Q: The target is the C2 domain of human Synaptotagmin-16: KCGDLDVIFEYRAASQKLTVTIVRAQGLPDKDRSGVNSWQVHVVLLPGKKHRGRTNIQRGPNPVFREKVTFAKLEPRDVAACAVRFRLYAARKMTRERMMGEKLFYLSHLHPEGEMKVTL

The starting nanobody, numbered sequentially along its chain, is: QLQLVESGGGLVQPGGSLRLSCEASGFTVSTYIMGWYRQAPGKQRELVAFINKDGSTEYADSVKGRFTISRDNAKNTVYLQMNSLRPEDTAIYYCAAVIRIEESLRFYWGKGTPVTVSS

A model of the two together, with the target as the first chain:
Amino acid sequence: KCGDLDVIFEYRAASQKLTVTIVRAQGLPDKDRSGVNSWQVHVVLLPGKKHRGRTNIQRGPNPVFREKVTFAKLEPRDVAACAVRFRLYAARKMTRERMMGEKLFYLSHLHPEGEMKVTL
Amino acid sequence: QLQLVESGGGLVQPGGSLRLSCEASGFTVSTYIMGWYRQAPGKQRELVAFINKDGSTEYADSVKGRFTISRDNAKNTVYLQMNSLRPEDTAIYYCAAVIRIEESLRFYWGKGTPVTVSS
Repeated sequence: KCGDLDVIFEYRAASQKLTVTIVRAQGLPDKDRSGVNSWQVHVVLLPGKKHRGRTNIQRGPNPVFREKVTFAKLEPRDVAACAVRFRLYAARKMTRERMMGEKLFYLSHLHPEGEMKVTL
Repeated sequence: QLQLVESGGGLVQPGGSLRLSCEASGFTVSTYIMGWYRQAPGKQRELVAFINKDGSTEYADSVKGRFTISRDNAKNTVYLQMNSLRPEDTAIYYCAAVIRIEESLRFYWGKGTPVTVSS
């Protein structure tokens, strides 16, 4: 485990949209372990690969993103069969990014208007 | 018409293995995302694994390392190899085809095959 993400899930059945807000990350590995102090979160709606988003790169031991990723055309009867995959990347200016952790959140476990912590 | 028929379920002891099969008709398995889901008594149906059109796979955390999804295009069949089975894996297992119509995802389900893992 490499840290926690604070996220907000909002599913609105009337508009068939799922919005995932990436609020912040905490408890990340220190610079000596990770080699970096810059972070980015990738979000994917599963199954499939095309429904994705990523945050801007944020610095610090507790990066604040406050970014939203919206997934449209999600029928209420199908949303519980989906999952959201979070990946935290250590971003580097001169080299490729390095994945530090990931977590799958199953939408069958979603509370209405849920705010939650996702452990990576 | 589109049909998915699962087979291979049964009763097995903890630590055992089973291989589930899902034979498709009315479409070609390589043209859609194919997946396995399971539903235990009193619980919601949950994702187990899926295989994308390009052959890449994804797994639920609870089965990663123990289960393997694969497909055989010549037989139009998708498999779930289940190893190191635990009582918590007891469920009805469903095959699914996930169809994208423009931006929408739609699911077609098989009838399910029961798997019981009991000491």

A: The structures and outcomes discussed here are a model's predictions, plausible but unmeasured.

Q: Binder E103, in CDR3, rests against target K73. How does E to G at position 103 alter the interaction?

A: The predicted interaction is enhanced, making this variant the current lead. G103 hardly reaches K73, but the backbone of binder E102 now hydrogen-bonds to it. Glycine probably lets the loop settle more comfortably.

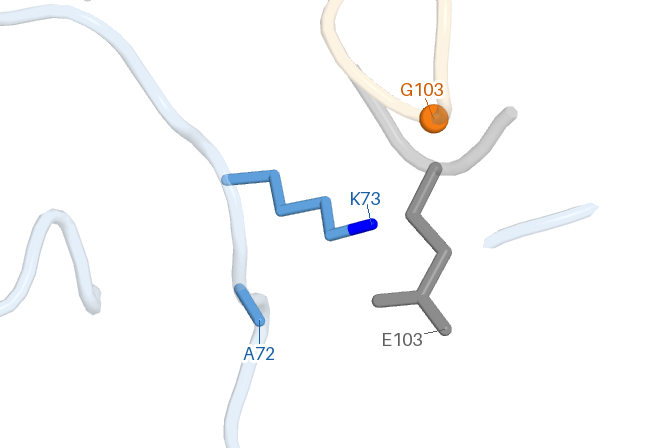
E to G at position 103 near target A72 and K73, with the old side chain gray, the new orange and target residues blue. The close-ups each come from a single predicted structure, whose polar contacts are dashed; the description keeps to bonds found in a majority of the models.

Q: Binder S56 grazes target K49, L105 skims target P47, K73, D78 and C82, and F107 sits against target P47, D78, A81 and C82. Would S to W at position 56, L to M at 105 and F to V at 107 hurt binding?

A: Yes, they are predicted to hurt badly. W56 and M105 make closer contact, but V107 keeps only D78. Losing the ring's broad coverage may be responsible, though no mutation is isolated.

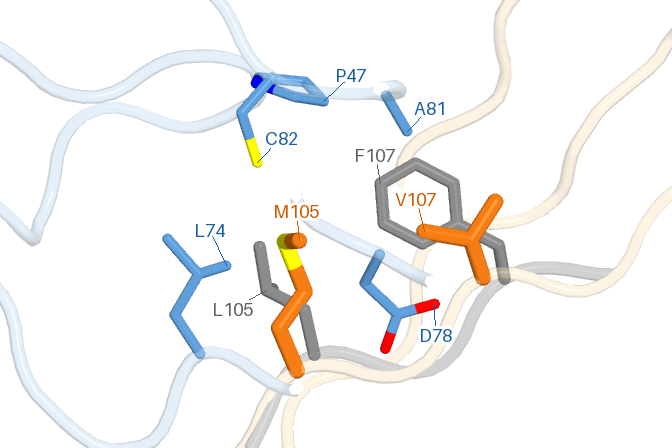
F to V at 107 and L to M at 105, with target P47, D78, A81 and C82.

Q: Binder S56, G103 and L105 touch the target only lightly. Would S to R at position 56, G to L at 103 and L to I at 105 make binding worse or better?

A: Far worse, in the prediction. The binder has no reliable placement, so contacts cannot explain why.

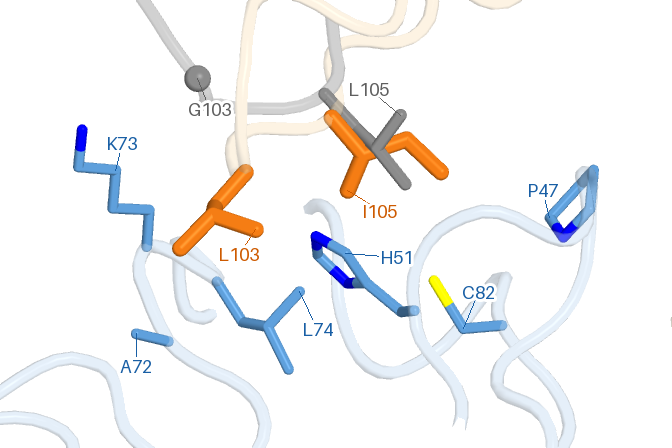
L to I at 105 and G to L at 103, with target P47, H51, A72 and K73.

Q: Between binder L105 and F107, both at target P47, R106 lies near the like-charged target R77. Which binds more tightly, the current lead or a variant with L to Y at position 105, R to Y at 106 and F to Y at 107?

A: The current lead, by a wide predicted margin. The variant's position is uncertain; the polar tyrosines may fit this largely nonpolar patch poorly.

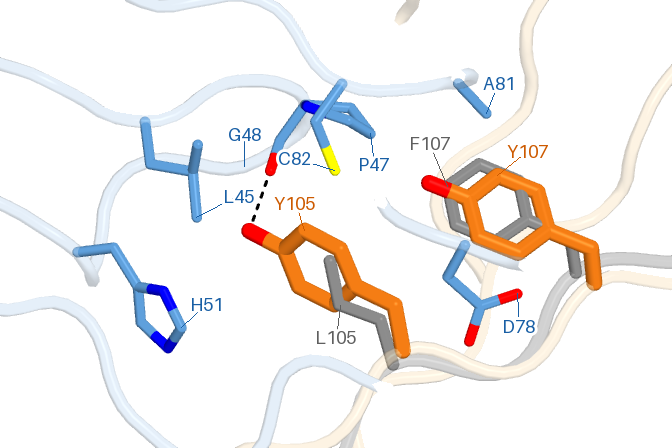
L to Y at 105 and F to Y at 107, with target L45, P47, D78 and A81.

Q: Binder I33 leans on target P47, while S56 and S104 brush target K49 and K73 respectively. How do I to S at position 33, S to Y at 56 and S to D at 104 alter the interaction?

A: It is predicted to be greatly diminished, with no dependable arrangement. Removing nonpolar cover from P47 is one possible cause.

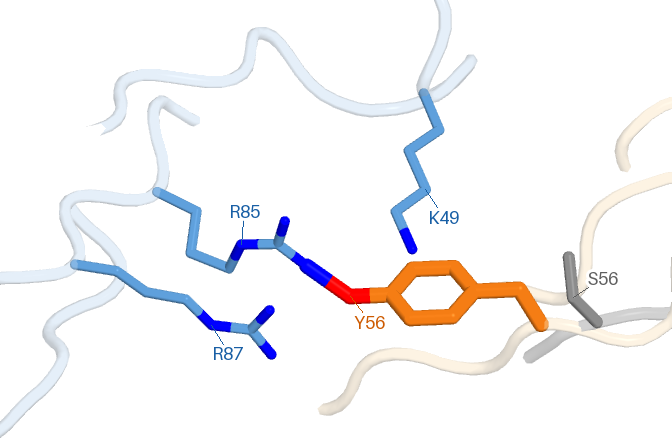
S to Y at 56, with target K49, R85 and R87.

Q: Binder R100 lies against target H51, I101 has no lasting contact, and S104 grazes target K73. Would R to N at position 100, I to V at 101 and S to G at 104 hurt binding?

A: No, they are predicted to help, and this becomes the current lead. The binder shifts, giving up framework contacts with target Y106 and S108. N100 and the backbones of V101 and G104 hydrogen-bond to target H51, while G103 and G104 pair backbone to backbone with target A72. Smaller residues may together let the loop approach that strand.

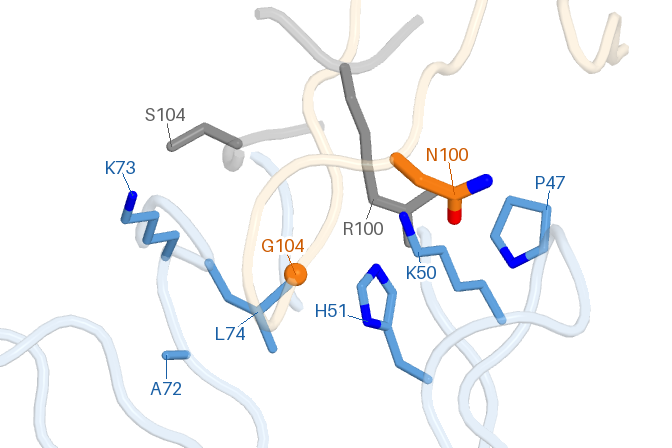
R to N at 100 and S to G at 104, with target K50, H51 and A72.

Q: Binder N100 and G104 now make those bonds, and S56 still skims target K49. Would S to R at position 56, N to D at 100 and G to T at 104 make binding worse or better?

A: Worse, as modelled. R56 brings positive charge beside K49, and D100 and T104 lose the hydrogen bonds. Repulsion and a less pliable loop could both contribute.

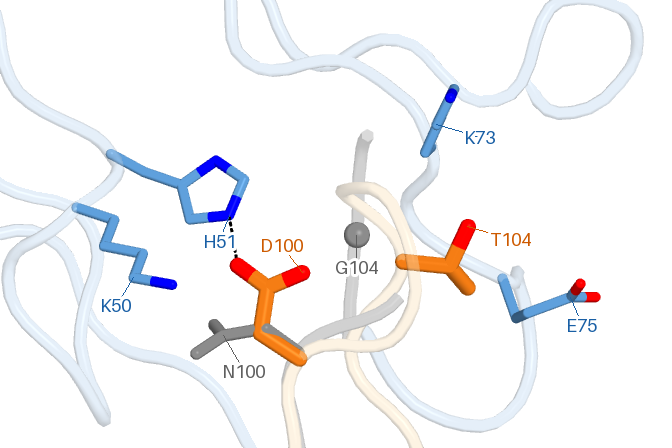
G to T at 104 and N to D at 100 near target K50, H51, K73 and E75, with the old binder laid onto the new pose.

Q: Binder T28 has no steady contact, N52 brushes target G48 and K49, and binder E102 brushes target H51 and K73. Which binds more tightly, the current lead or a variant with T to P at position 28, N to D at 52 and E to G at 102?

A: Neither; their predictions look equivalent, so the lead stays. The new residues remain peripheral. A salt bridge from binder R106 to target E75 perhaps offsets the loss of binder V101's bond to target H51.

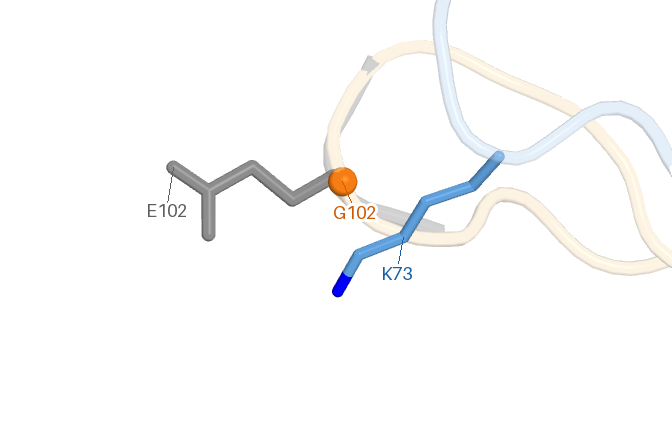
E to G at 102, with target K73.

Q: Binder N52 skims target G48 and K49, N100 contacts target K50 and H51, and V101 contacts target H51 and K73. How do N to E at position 52, N to W at 100 and V to T at 101 alter the interaction?

A: They leave its predicted strength about the same and are not kept. E52 hydrogen-bonds to the G48 backbone, and W100 nestles against target L45, H51 and L74. However, T101 disengages and the loop glycines lose some backbone bonding, so gains and losses seem to cancel.

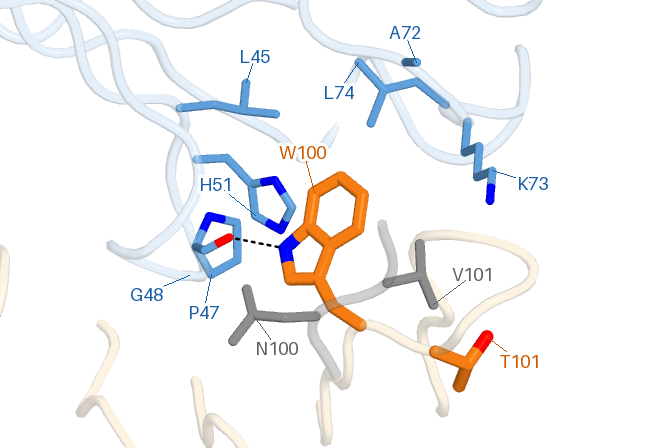
N to W at 100 and V to T at 101, with target L45, P47, H51 and L74.

Q: Binder V98 rests on target P47, while the V101 and G103 backbones bond to target H51 and A72 respectively. Would V to P at position 98, V to T at 101 and G to P at 103 make binding worse or better?

A: Much worse, by prediction, with no credible bound arrangement. Proline restricts the backbone and lacks an amide hydrogen, which could disrupt this loop.

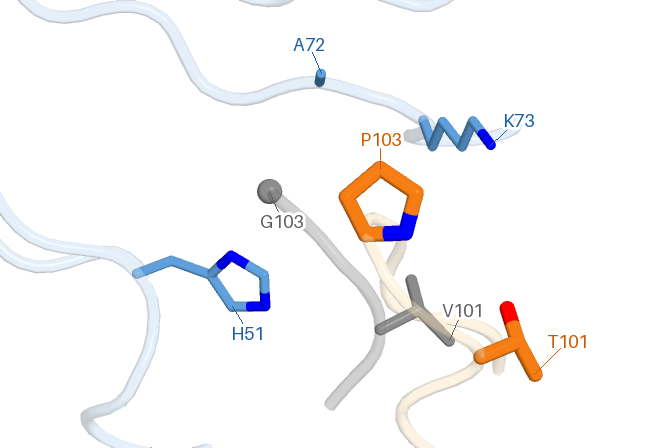
G to P at 103 and V to T at 101, with target H51, A72 and K73.

Q: Binder V101 also lies against target K73. Which binds more tightly, the current lead or a variant with only V to Y at position 101?

A: The current lead is predicted to. Y101 finds no stable contact, and binder G103 and G104 lose their pairing with target A72. The ring is probably too bulky for this loop conformation.

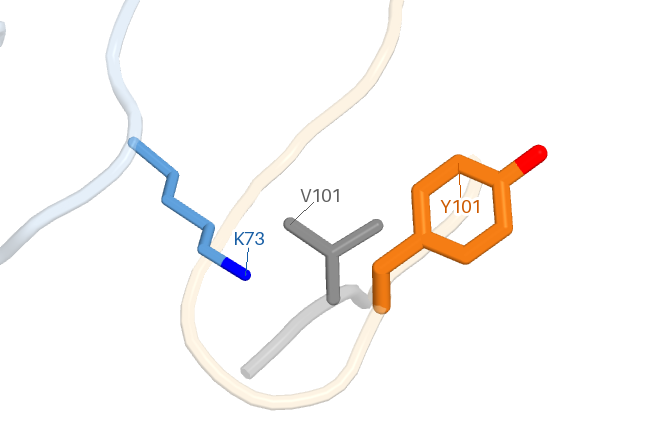
V to Y at 101, with target K73.

Q: Binder N52 grazes target G48 and K49, while binder K53 and I99 have no steady partners. How do N to D at position 52, K to I at 53 and I to Q at 99 alter the interaction?

A: The computed interaction is enhanced, and this becomes the current lead. The new residues add no contacts themselves, but binder F50 reaches G48 and binder D54 forms a salt bridge with K49. A more negative CDR2 may suit that lysine, though D52 also appears in an earlier neutral variant and no single mutation can be credited.

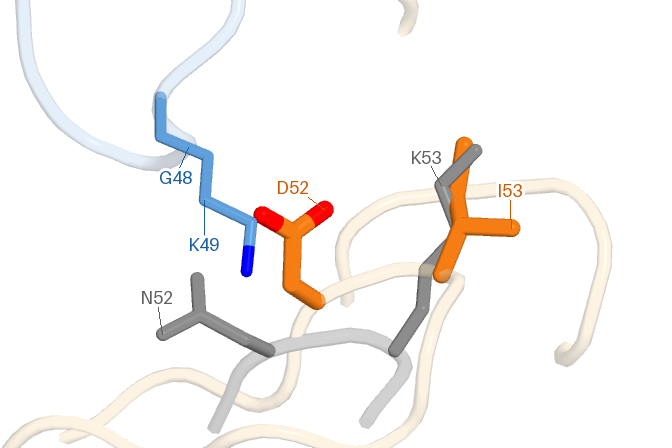
N to D at 52 and K to I at 53, with target G48 and K49.

Q: Binder D54 now pairs with target K49. Would D to I at position 54 hurt binding?

A: Yes, it's predicted to hurt. I54 makes no lasting contact, and hydrogen bonds from binder S56 to K49 and binder N100 to target H51 disappear. Binder E58 pairs with K49 instead, apparently without making up for the lost aspartate.

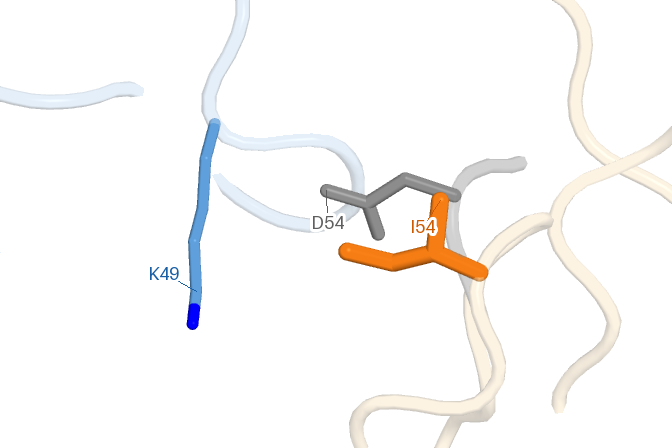
D to I at 54, with target K49.

Q: Binder D52 skims target G48 and K49, G103 bonds to target A72, and F107 covers target P47, D78, A81 and C82. Would D to E at position 52, G to P at 103 and F to R at 107 make binding worse or better?

A: Far worse, as computed, and the binder cannot be placed reliably. A stiffened loop or a charge on the mostly nonpolar patch could be responsible.

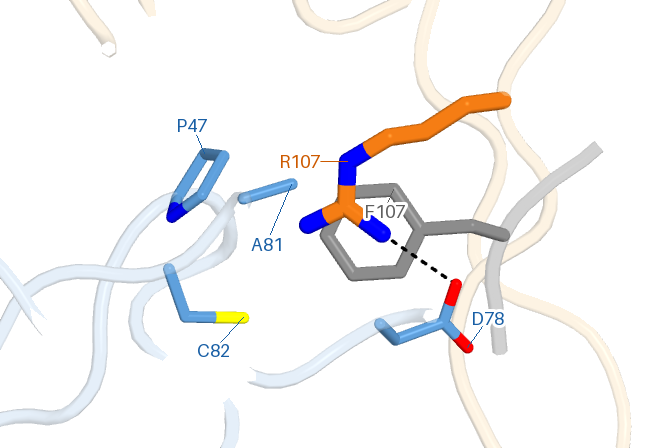
F to R at 107, with target P47, D78, A81 and C82.

Q: Binder G103 meets target A72 through its backbone. Which binds more tightly, the current lead or a variant with G to E at position 103, restoring the starting residue?

A: The current lead, according to the predictions. E103 keeps the backbone bond and rests against A72, but binder F50, D54 and N100 lose their respective links to target G48, K49 and H51. Accommodating a side chain here may disturb the wider fit.

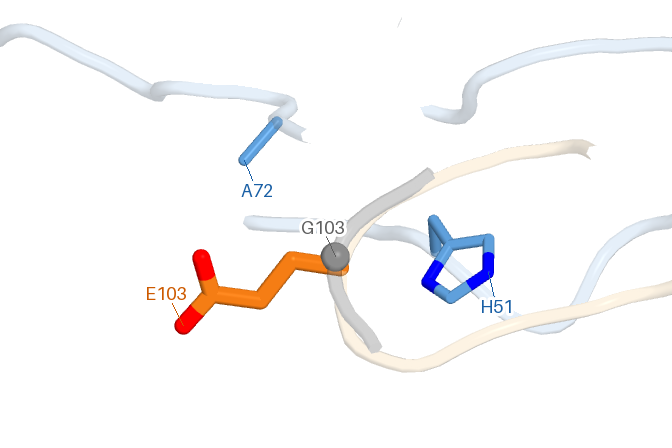
G to E at 103, with target H51 and A72.

Q: Binder N100 and V101 bond to target H51, and G103 to target A72. How do N to R at position 100, V to T at 101 and G to Y at 103 alter the interaction?

A: The modelled interaction is sharply diminished. The binder shifts, and although R100 still bonds to H51, T101 disengages and the pairing with A72 disappears. The bulkier loop probably cannot lie along that strand.

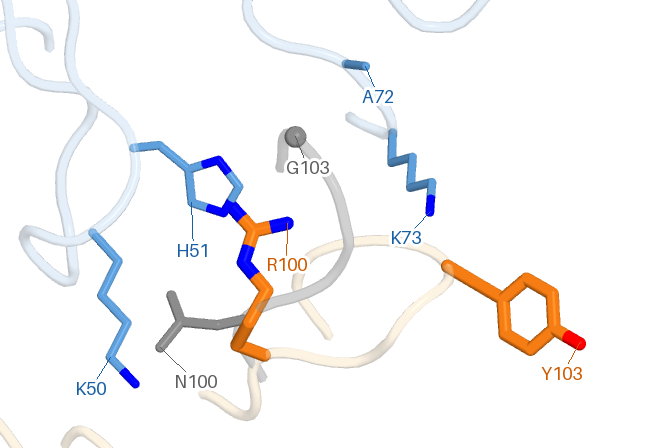
N to R at 100 and G to Y at 103, with target K50, H51, A72 and K73.

Q: Which design is best overall?

A: The current lead, predicted to bind far better than the start. It carries D52, I53, Q99, N100, V101, G103 and G104: QLQLVESGGGLVQPGGSLRLSCEASGFTVSTYIMGWYRQAPGKQRELVAFIDIDGSTEYADSVKGRFTISRDNAKNTVYLQMNSLRPEDTAIYYCAAVQNVEGGLRFYWGKGTPVTVSS

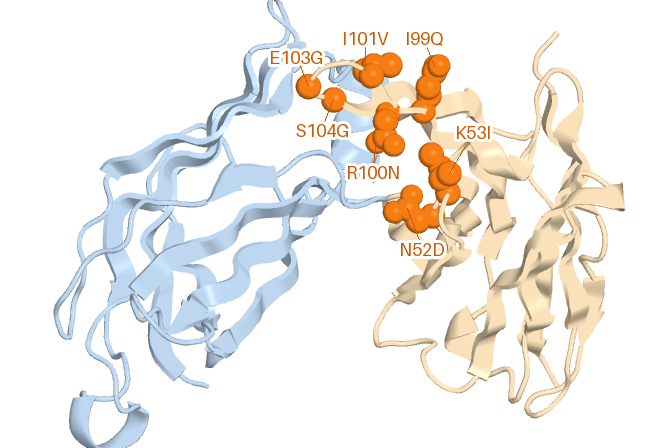
The final complex, with the target pale blue, the binder pale orange and side chains that differ from the start as orange spheres.

Q: What does this target want from a binder?

A: The predictions favor a compact, flexible CDR3, with N100, V101, G103 and G104 hydrogen-bonding to target H51 and A72, largely through the backbone. They favor nonpolar cover for target P47 from binder I33, F50, V98, L105 and F107, with aromatic Y37 and W109 against target A81. Around this core, binder D54, E58 and R106 offer opposite charges to target K49, R85 and E75 respectively.

Single mutations argue against isoleucine at binder position 54, tyrosine at 101 and glutamate at 103. Combined mutations suggest, less certainly, avoiding replacements for F107, prolines in CDR3 and large or positive residues at 56.